Editing a minibinder against a Bacillaceae SLAP domain-containing protein

The target, a SLAP domain-containing protein or one domain of it: MQKLIFHPKWDKTISIKDRKLIELCFAEAAVMENQPIEFTPLWHARNHKQELLVTAIVHNTSKQPFSFHERKISYHDRAGKAAEHQFSIKSLIIEPHTSMPWTFIFPLNTIIKGPLHENAKLEI

The starting binder: QEEDEDELDEEELEQLLHNFWRFMYSFRVGGDIDKEEYKEKKKEYSKYFPDWFKDYYFEFESQ

Predicted complex (target, then binder):
């Protein structure tokens, strides 16, 4: 039984509008059981440092908690791999059968090409 | 230095700022956010704004 959980820092800051959007995307997501990690993309942006911010629902459908310790994540679009970065996120532990939204930040120097964002996905 | 309970690591801060920026944008252009929700969230999280974010925030509000 997969459940949607918000990290406390997300829970405090997310708007009602965005929460409803995330809840809808979670309800519509088709995830495979017993997968280590799958992503449902939500939105993207650039910040003042020109970093690529990719927000997605992170689904852990497995029976074990998942943590991000030196995990390589890549961002792909229609033209292929657009960015890749190694993440260590001490504040994020995804419990078994739990989905959590999170924003992955790709520093400018890890962006391989200008992303097209079409058919975009995150891979771990 | 901030209180330990209020201290954010860099990843947590970026989550907070990004979500708050989306919230401000939705308030200004979307109209889905009522004034009390905006006022309360602004008050609650403004102490975490770094100097570079305050510059963008002031410019956004003045438009």
């Amino acid at each position: 039984m997969q459940k949607l959980i918000f990290h406390p820092k997300w829970d405090k800051t997310i708007s009602i509008k965005d929460r409803k959007l995330i809840e809808l995307c979670f309800a519509e997501a088709a995830v495979m059981e017993n997968q280590p990690i799958e992503f449902t993309p939500l939105w993207h942006a650039r910040n003042h440092k020109q970093e690529l911010l990719v927000t997605a629902i992170v689904h852990n459908t497995s029976k074990q908690p998942f943590s991000f310790h030196e995990r390589k994540i890549s961002y792909h679009d229609r033209a292929g791999k657009a960015a890749e970065h190694q993440f260590s996120i001490k504040s994020l532990i995804i419990e078994p059968h739990t989905s959590m939204p999170w924003t992955f930040i790709f520093p400018l120097n890890t962006i391989i090409k200008g992303p097209l964002h079409e058919n975009a996905k995150l891979e771990i | 230095q901030e209180e330990d309970e209020d201290e954010l690591d860099e990843e947590e801060l970026e989550q907070l700022l990004h979500n708050f920026w989306r919230f401000m944008y939705s308030f200004r252009v979307g109209g889905d956010i009522d004034k009390e929700e905006y006022k309360e969230k602004k008050k609650e999280y403004s102490k975490y704004f770094p100097d570079w974010f305050k510059d963008y925030y002031f410019e956004f509000e003045s438009q």

All structures and effects described here are computed predictions, plausible but untested by experiment.

Is it worth changing the binder's Arg22 to Met and Glu37 to Val? Arg22, in helix 1, forms a salt bridge with target Asp18 and rests on target Trp43; Glu37, in helix 2, touches target Ile16. Probably not: predicted binding falls sharply. No reliable pose emerges. Met cannot form the salt bridge, a plausible cause, though Val may contribute.

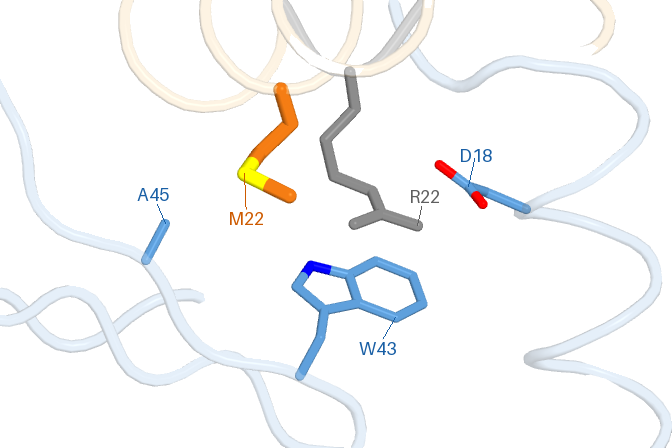
Arg22 to Met near target Asp18 and Trp43, with the old side chain gray, the new one orange and target residues blue. Here and below, any dashes link polar atoms that lie close in one sampled model; only those that persist from model to model count as bonds in the text.

Do Gln15 to Leu and Glu44 to Asp improve or worsen binding? Gln15, in helix 1, lies against target Trp10, Trp102 and Thr103, hydrogen bonding to Trp10 and the Thr103 backbone. Glu44, in helix 2, grazes target Lys12. They are predicted to worsen it. The pose is uncertain, but Leu's inability to make those hydrogen bonds is a likely cost.

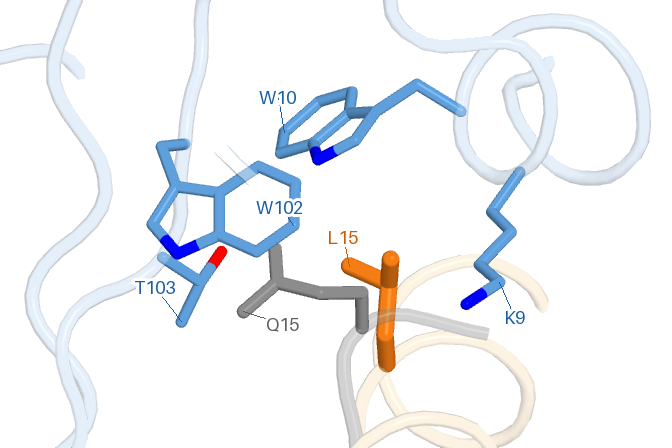
Gln15 to Leu near target Trp10, Trp102 and Thr103.

Will a design with Arg22 to Val and Trp52 to Thr bind worse? This replaces the partner of target Asp18 and a loop residue touching target His48. Yes, much worse in the prediction. The binder cannot be placed confidently, and the missing positive charge is again a suspect.

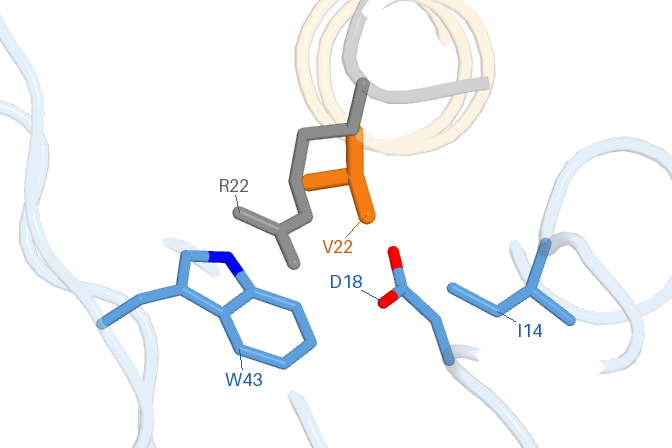
Arg22 to Val, overlaid on the earlier pose, near target Asp18 and Trp43.

Are Glu12 to Ser and Asn19 to Ser worthwhile? In helix 1, Glu12 touches target Lys9 and Ser91, while Asn19 touches target Trp10 and hydrogen bonds to target Thr13. Probably not; binding is expected to fall. No dependable pose results, and the serines may be too short to reach these partners.

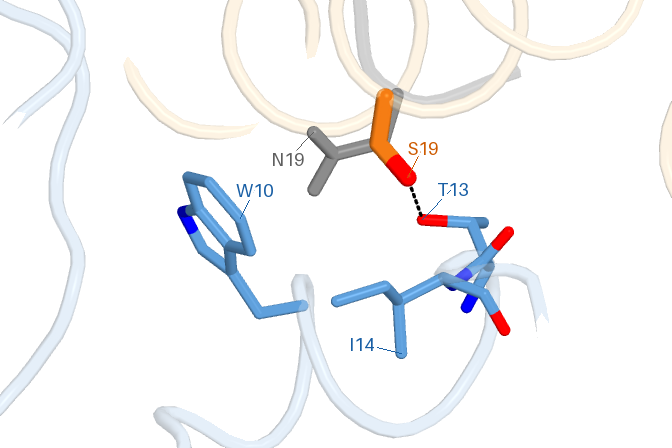
Asn19 to Ser near target Trp10 and Thr13.

Do Gln15 to His and Glu37 to Tyr help or hurt? They replace the residues facing the target's tryptophan pair and its Ile16. They hurt badly, the prediction says. The pose is unresolved. His can hydrogen bond, but its ring may fit poorly where an amide sat, and Tyr adds bulk too.

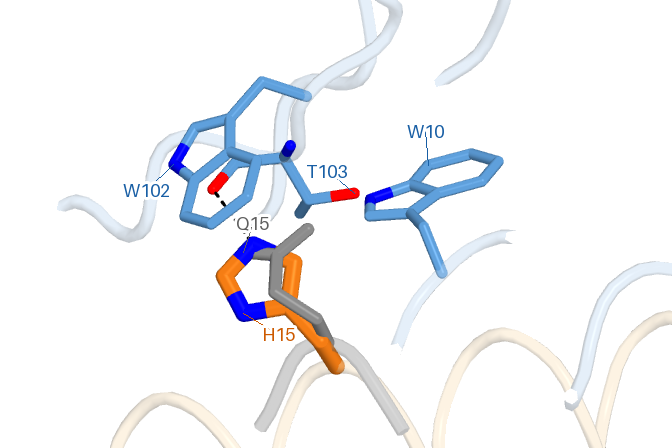
Gln15 to His near target Trp10, Trp102 and Thr103.

Will Trp52 to Phe and Tyr56 to Asn weaken binding? Both are loop positions, and only Trp52 touches the target, at His48. No, predicted binding is about equal, and the starting binder remains the working design. Neither new residue holds a contact, so touching His48 seems dispensable.

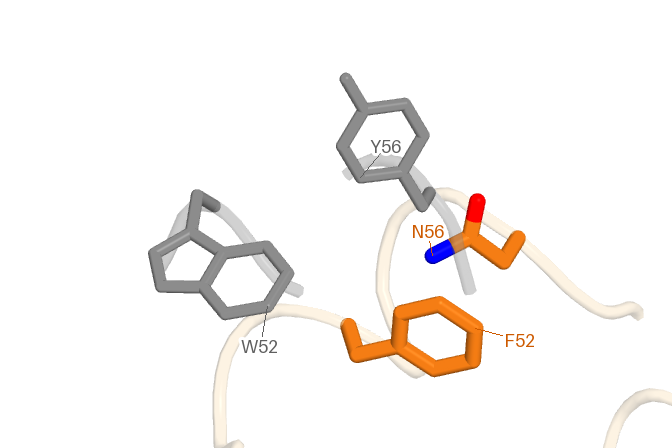
Trp52 to Phe and Tyr56 to Asn, with the old binder overlaid on the new pose.

What about Gln15 to Asn with Phe58 to Trp? Gln15 hydrogen bonds to target Trp10 and Thr103; Phe58, in a loop, has no lasting contact. A gain is predicted, and this becomes the working design. Asn15 keeps both bonds, Trp58 makes no steady contact, and binder Asp9 and Glu12 gain hydrogen bonds to target Ser91. The shorter amide may seat the helix better, though the two edits cannot be separated.

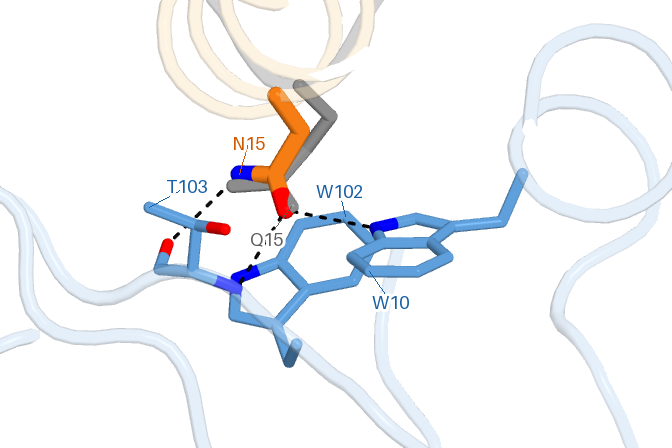
Gln15 to Asn near target Trp10, Trp102 and Thr103.

Do Glu11 to Ser and Glu12 to Asp strengthen or weaken binding? In helix 1, Glu11 leans on target Ile89, and Glu12 contacts target Lys9 and Ser91. They weaken it in the model. Ser11 only brushes Ile89. Asp12 keeps the Ser91 hydrogen bond but loses the packing, and binder Asp9 loses its own bond to Ser91. Reach probably matters here.

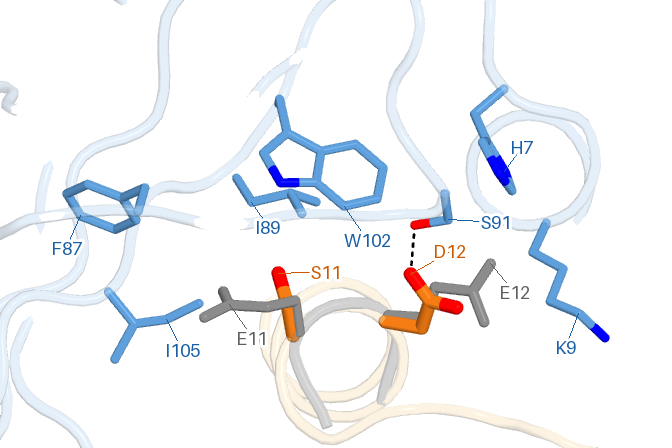
Glu11 to Ser and Glu12 to Asp near target Lys9, Ile89 and Ser91.

Is a design with Glu2 to Ser and Glu37 to Phe going to bind worse? Glu2, in the opening loop, has no steady contact; Glu37 now both touches target Ile16 and hydrogen bonds to its backbone. Yes, weaker binding is predicted. Ser2 stays clear, while Phe37 merely skims target Lys12, Thr13 and Ile14. Losing the backbone bond is the likelier cause.

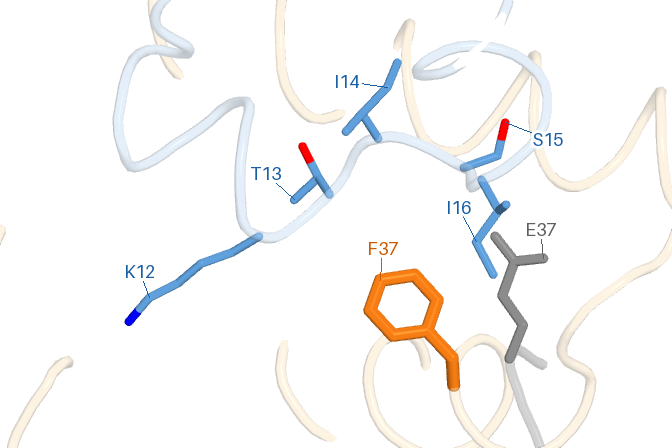
Glu37 to Phe near target Lys12, Thr13, Ile14 and Ile16.

Would Leu16 to Ser and Arg22 to Ile pay off? Leu16, in helix 1, nestles against target Lys9 and Thr13, and Arg22 pairs with target Asp18. Probably not; a large drop is predicted. No convincing pose is found, perhaps because both nonpolar packing and a salt bridge are given up.

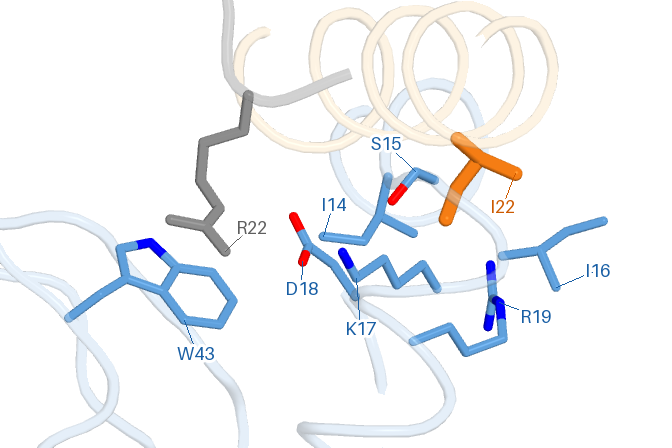
Arg22 to Ile, overlaid on the earlier pose, near target Asp18 and Trp43.

Do Glu11 to Leu and Glu37 to Pro improve or worsen binding? The glutamates touch target Ile89 and Ile16, respectively. They greatly worsen predicted binding. The pose is uncertain. Leu might seem suited to Ile89, but its effect is hidden by Pro, which cannot make Glu37's hydrogen bond and may distort helix 2.

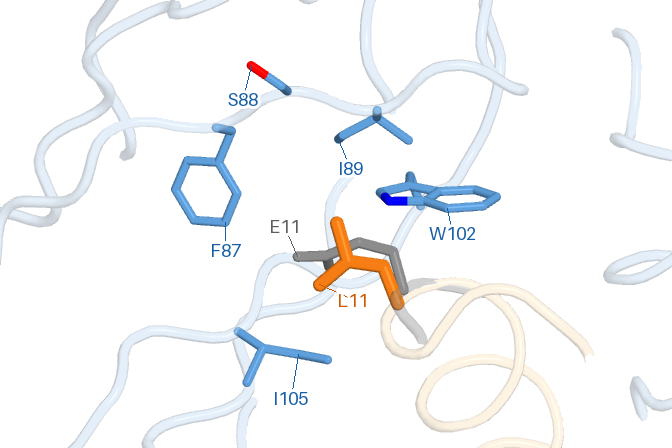
Glu11 to Leu near target Phe87, Ile89 and Trp102.

Will His18 to Leu and Ser26 to Arg make binding worse? In helix 1, His18 hydrogen bonds to target Trp43 and touches target Leu53, while Ser26 just reaches target Lys17. No, it is predicted to be better, and both edits join the working design. Leu18 gives up the hydrogen bond but stays against Leu53. Arg26 lies along Lys17 and forms a second salt bridge to target Asp18. Either the nonpolar match or the added charge pair could explain the gain.

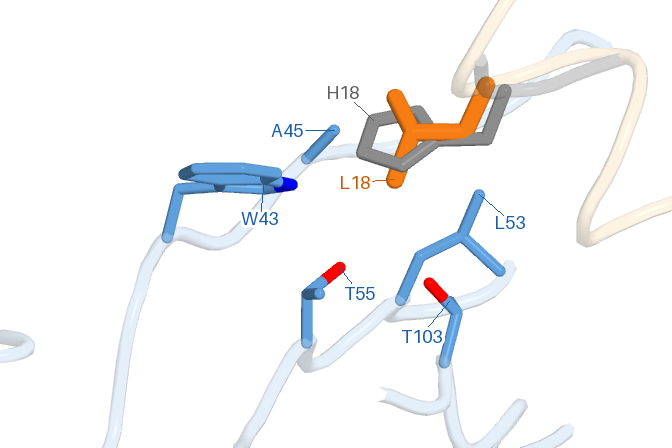
His18 to Leu near target Trp43, Leu53 and Thr103.

Are Asp9 to Ser and Glu37 to Asp worth making? Asp9, in the opening loop, now only grazes target Ser91; Glu37 holds the target's Ile16 backbone. Probably not, as predicted binding falls steeply. Neither replacement keeps a contact, and binder Arg26 packs less on target Asp18 while sitting near the like charge of target Lys17. Asp37 preserves the charge, which suggests that length matters too.

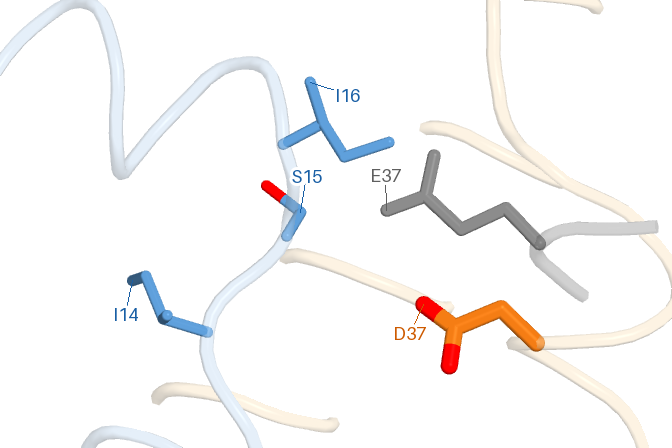
Glu37 to Asp near target Ile14, Ser15 and Ile16.

Do Gly30 to Leu and Tyr56 to Glu help or hurt? Neither Gly30, in helix 1, nor Tyr56, in a loop, steadily touches the target. They are predicted to help, and both enter the working design. The new residues also stay clear, and contact changes elsewhere do not explain the gain. Replacing flexible Gly might steady the helix.

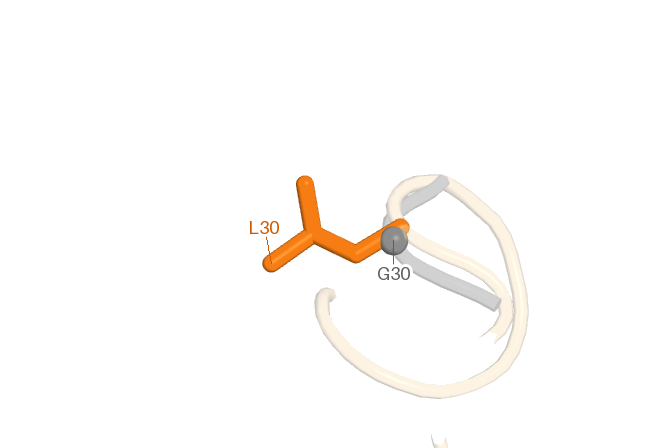
Gly30 to Leu, with no target residue close enough to draw.

Will Asn15 to Ile and Tyr45 to Ile bind the target worse? Asn15 hydrogen bonds to target Trp10 and Thr103, and Tyr45, in helix 2, to the backbone of target Thr13. Yes, far worse in the model. Both isoleucines still touch their neighbours, but those bonds vanish and the binder shifts. Packing alone apparently cannot replace them.

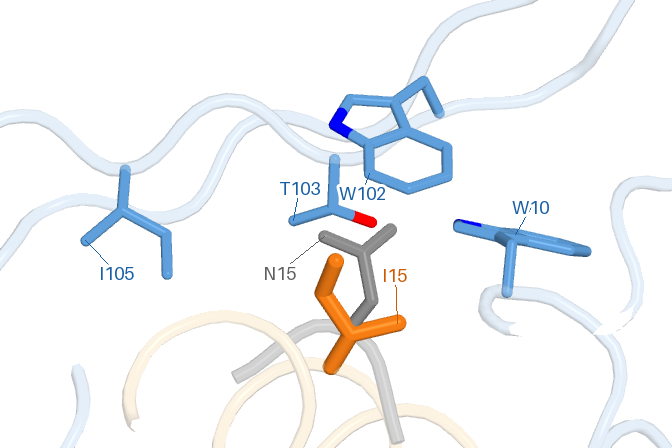
Asn15 to Ile near target Trp10, Trp102 and Thr103.

Is there value in Glu61 to Ser and Gln63 to Asn? In the binder's tail, Glu61 skims target His44, Ala45 and Arg46, and Gln63 touches His44. Not for binding; little change is expected, and the working design stands. Both positions lose contact, suggesting that the tail contributes little.

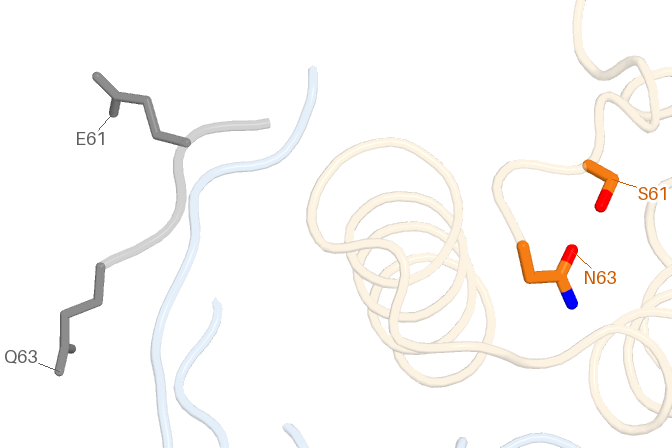
Glu61 to Ser and Gln63 to Asn, with the old binder overlaid on the new pose.

Do Glu11 to Lys and Lys41 to Glu improve or worsen binding? Glu11 rests on target Ile89, and Lys41, in helix 2, on target Lys12 and Thr13. They worsen it severely, by prediction. No trustworthy pose remains, so the contacts cannot show which charge reversal is responsible.

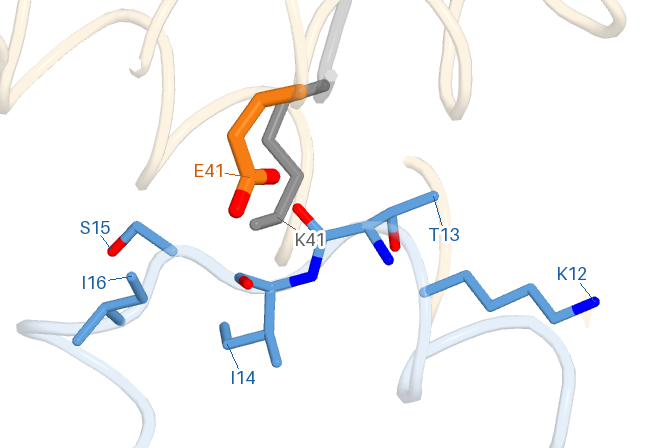
Lys41 to Glu, overlaid on the earlier pose, near target Lys12 and Thr13.

The best design carries Gln15 to Asn, His18 to Leu, Ser26 to Arg, Gly30 to Leu, Tyr56 to Glu and Phe58 to Trp. It has a confidently modelled interface and is predicted to bind far better than the start.

Its sequence: QEEDEDELDEEELENLLLNFWRFMYRFRVLGDIDKEEYKEKKKEYSKYFPDWFKDEYWEFESQ

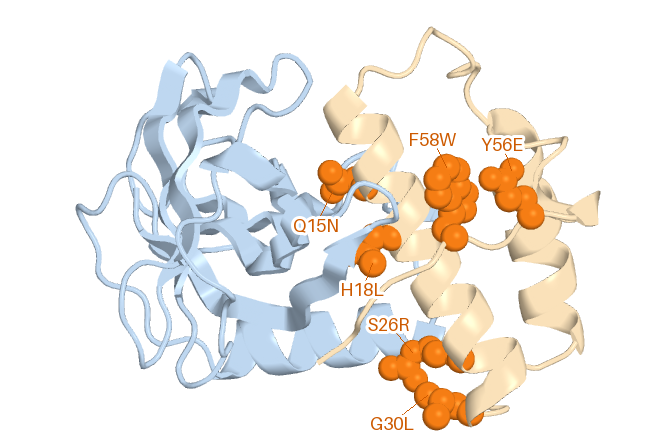
The final complex, with the target pale blue, the binder pale orange and changed side chains as orange spheres.

Although edits always came in pairs, the predictions favor a consistent arrangement. Helix 1 carries most of the interface. It wants a small amide at position 15 to hydrogen bond with target Trp10 and the Thr103 backbone, arginines at 22 and 26 for target Asp18, and leucines at 16 and 18 against target Thr13 and Leu53. Glutamates at 11 and 12 reach target Ile89, Lys9 and Ser91. In helix 2, the predictions favor Glu37 and Tyr45, which hydrogen bond to the target backbone, with Lys41 between them.

They disfavor designs with nonpolar residues at 15 or 22, His at 15, shorter side chains at 11 and 12, charge reversal at 11 and 41 together, or any of the replacements tried for Glu37. The binder's later loop and tail appear much freer to vary.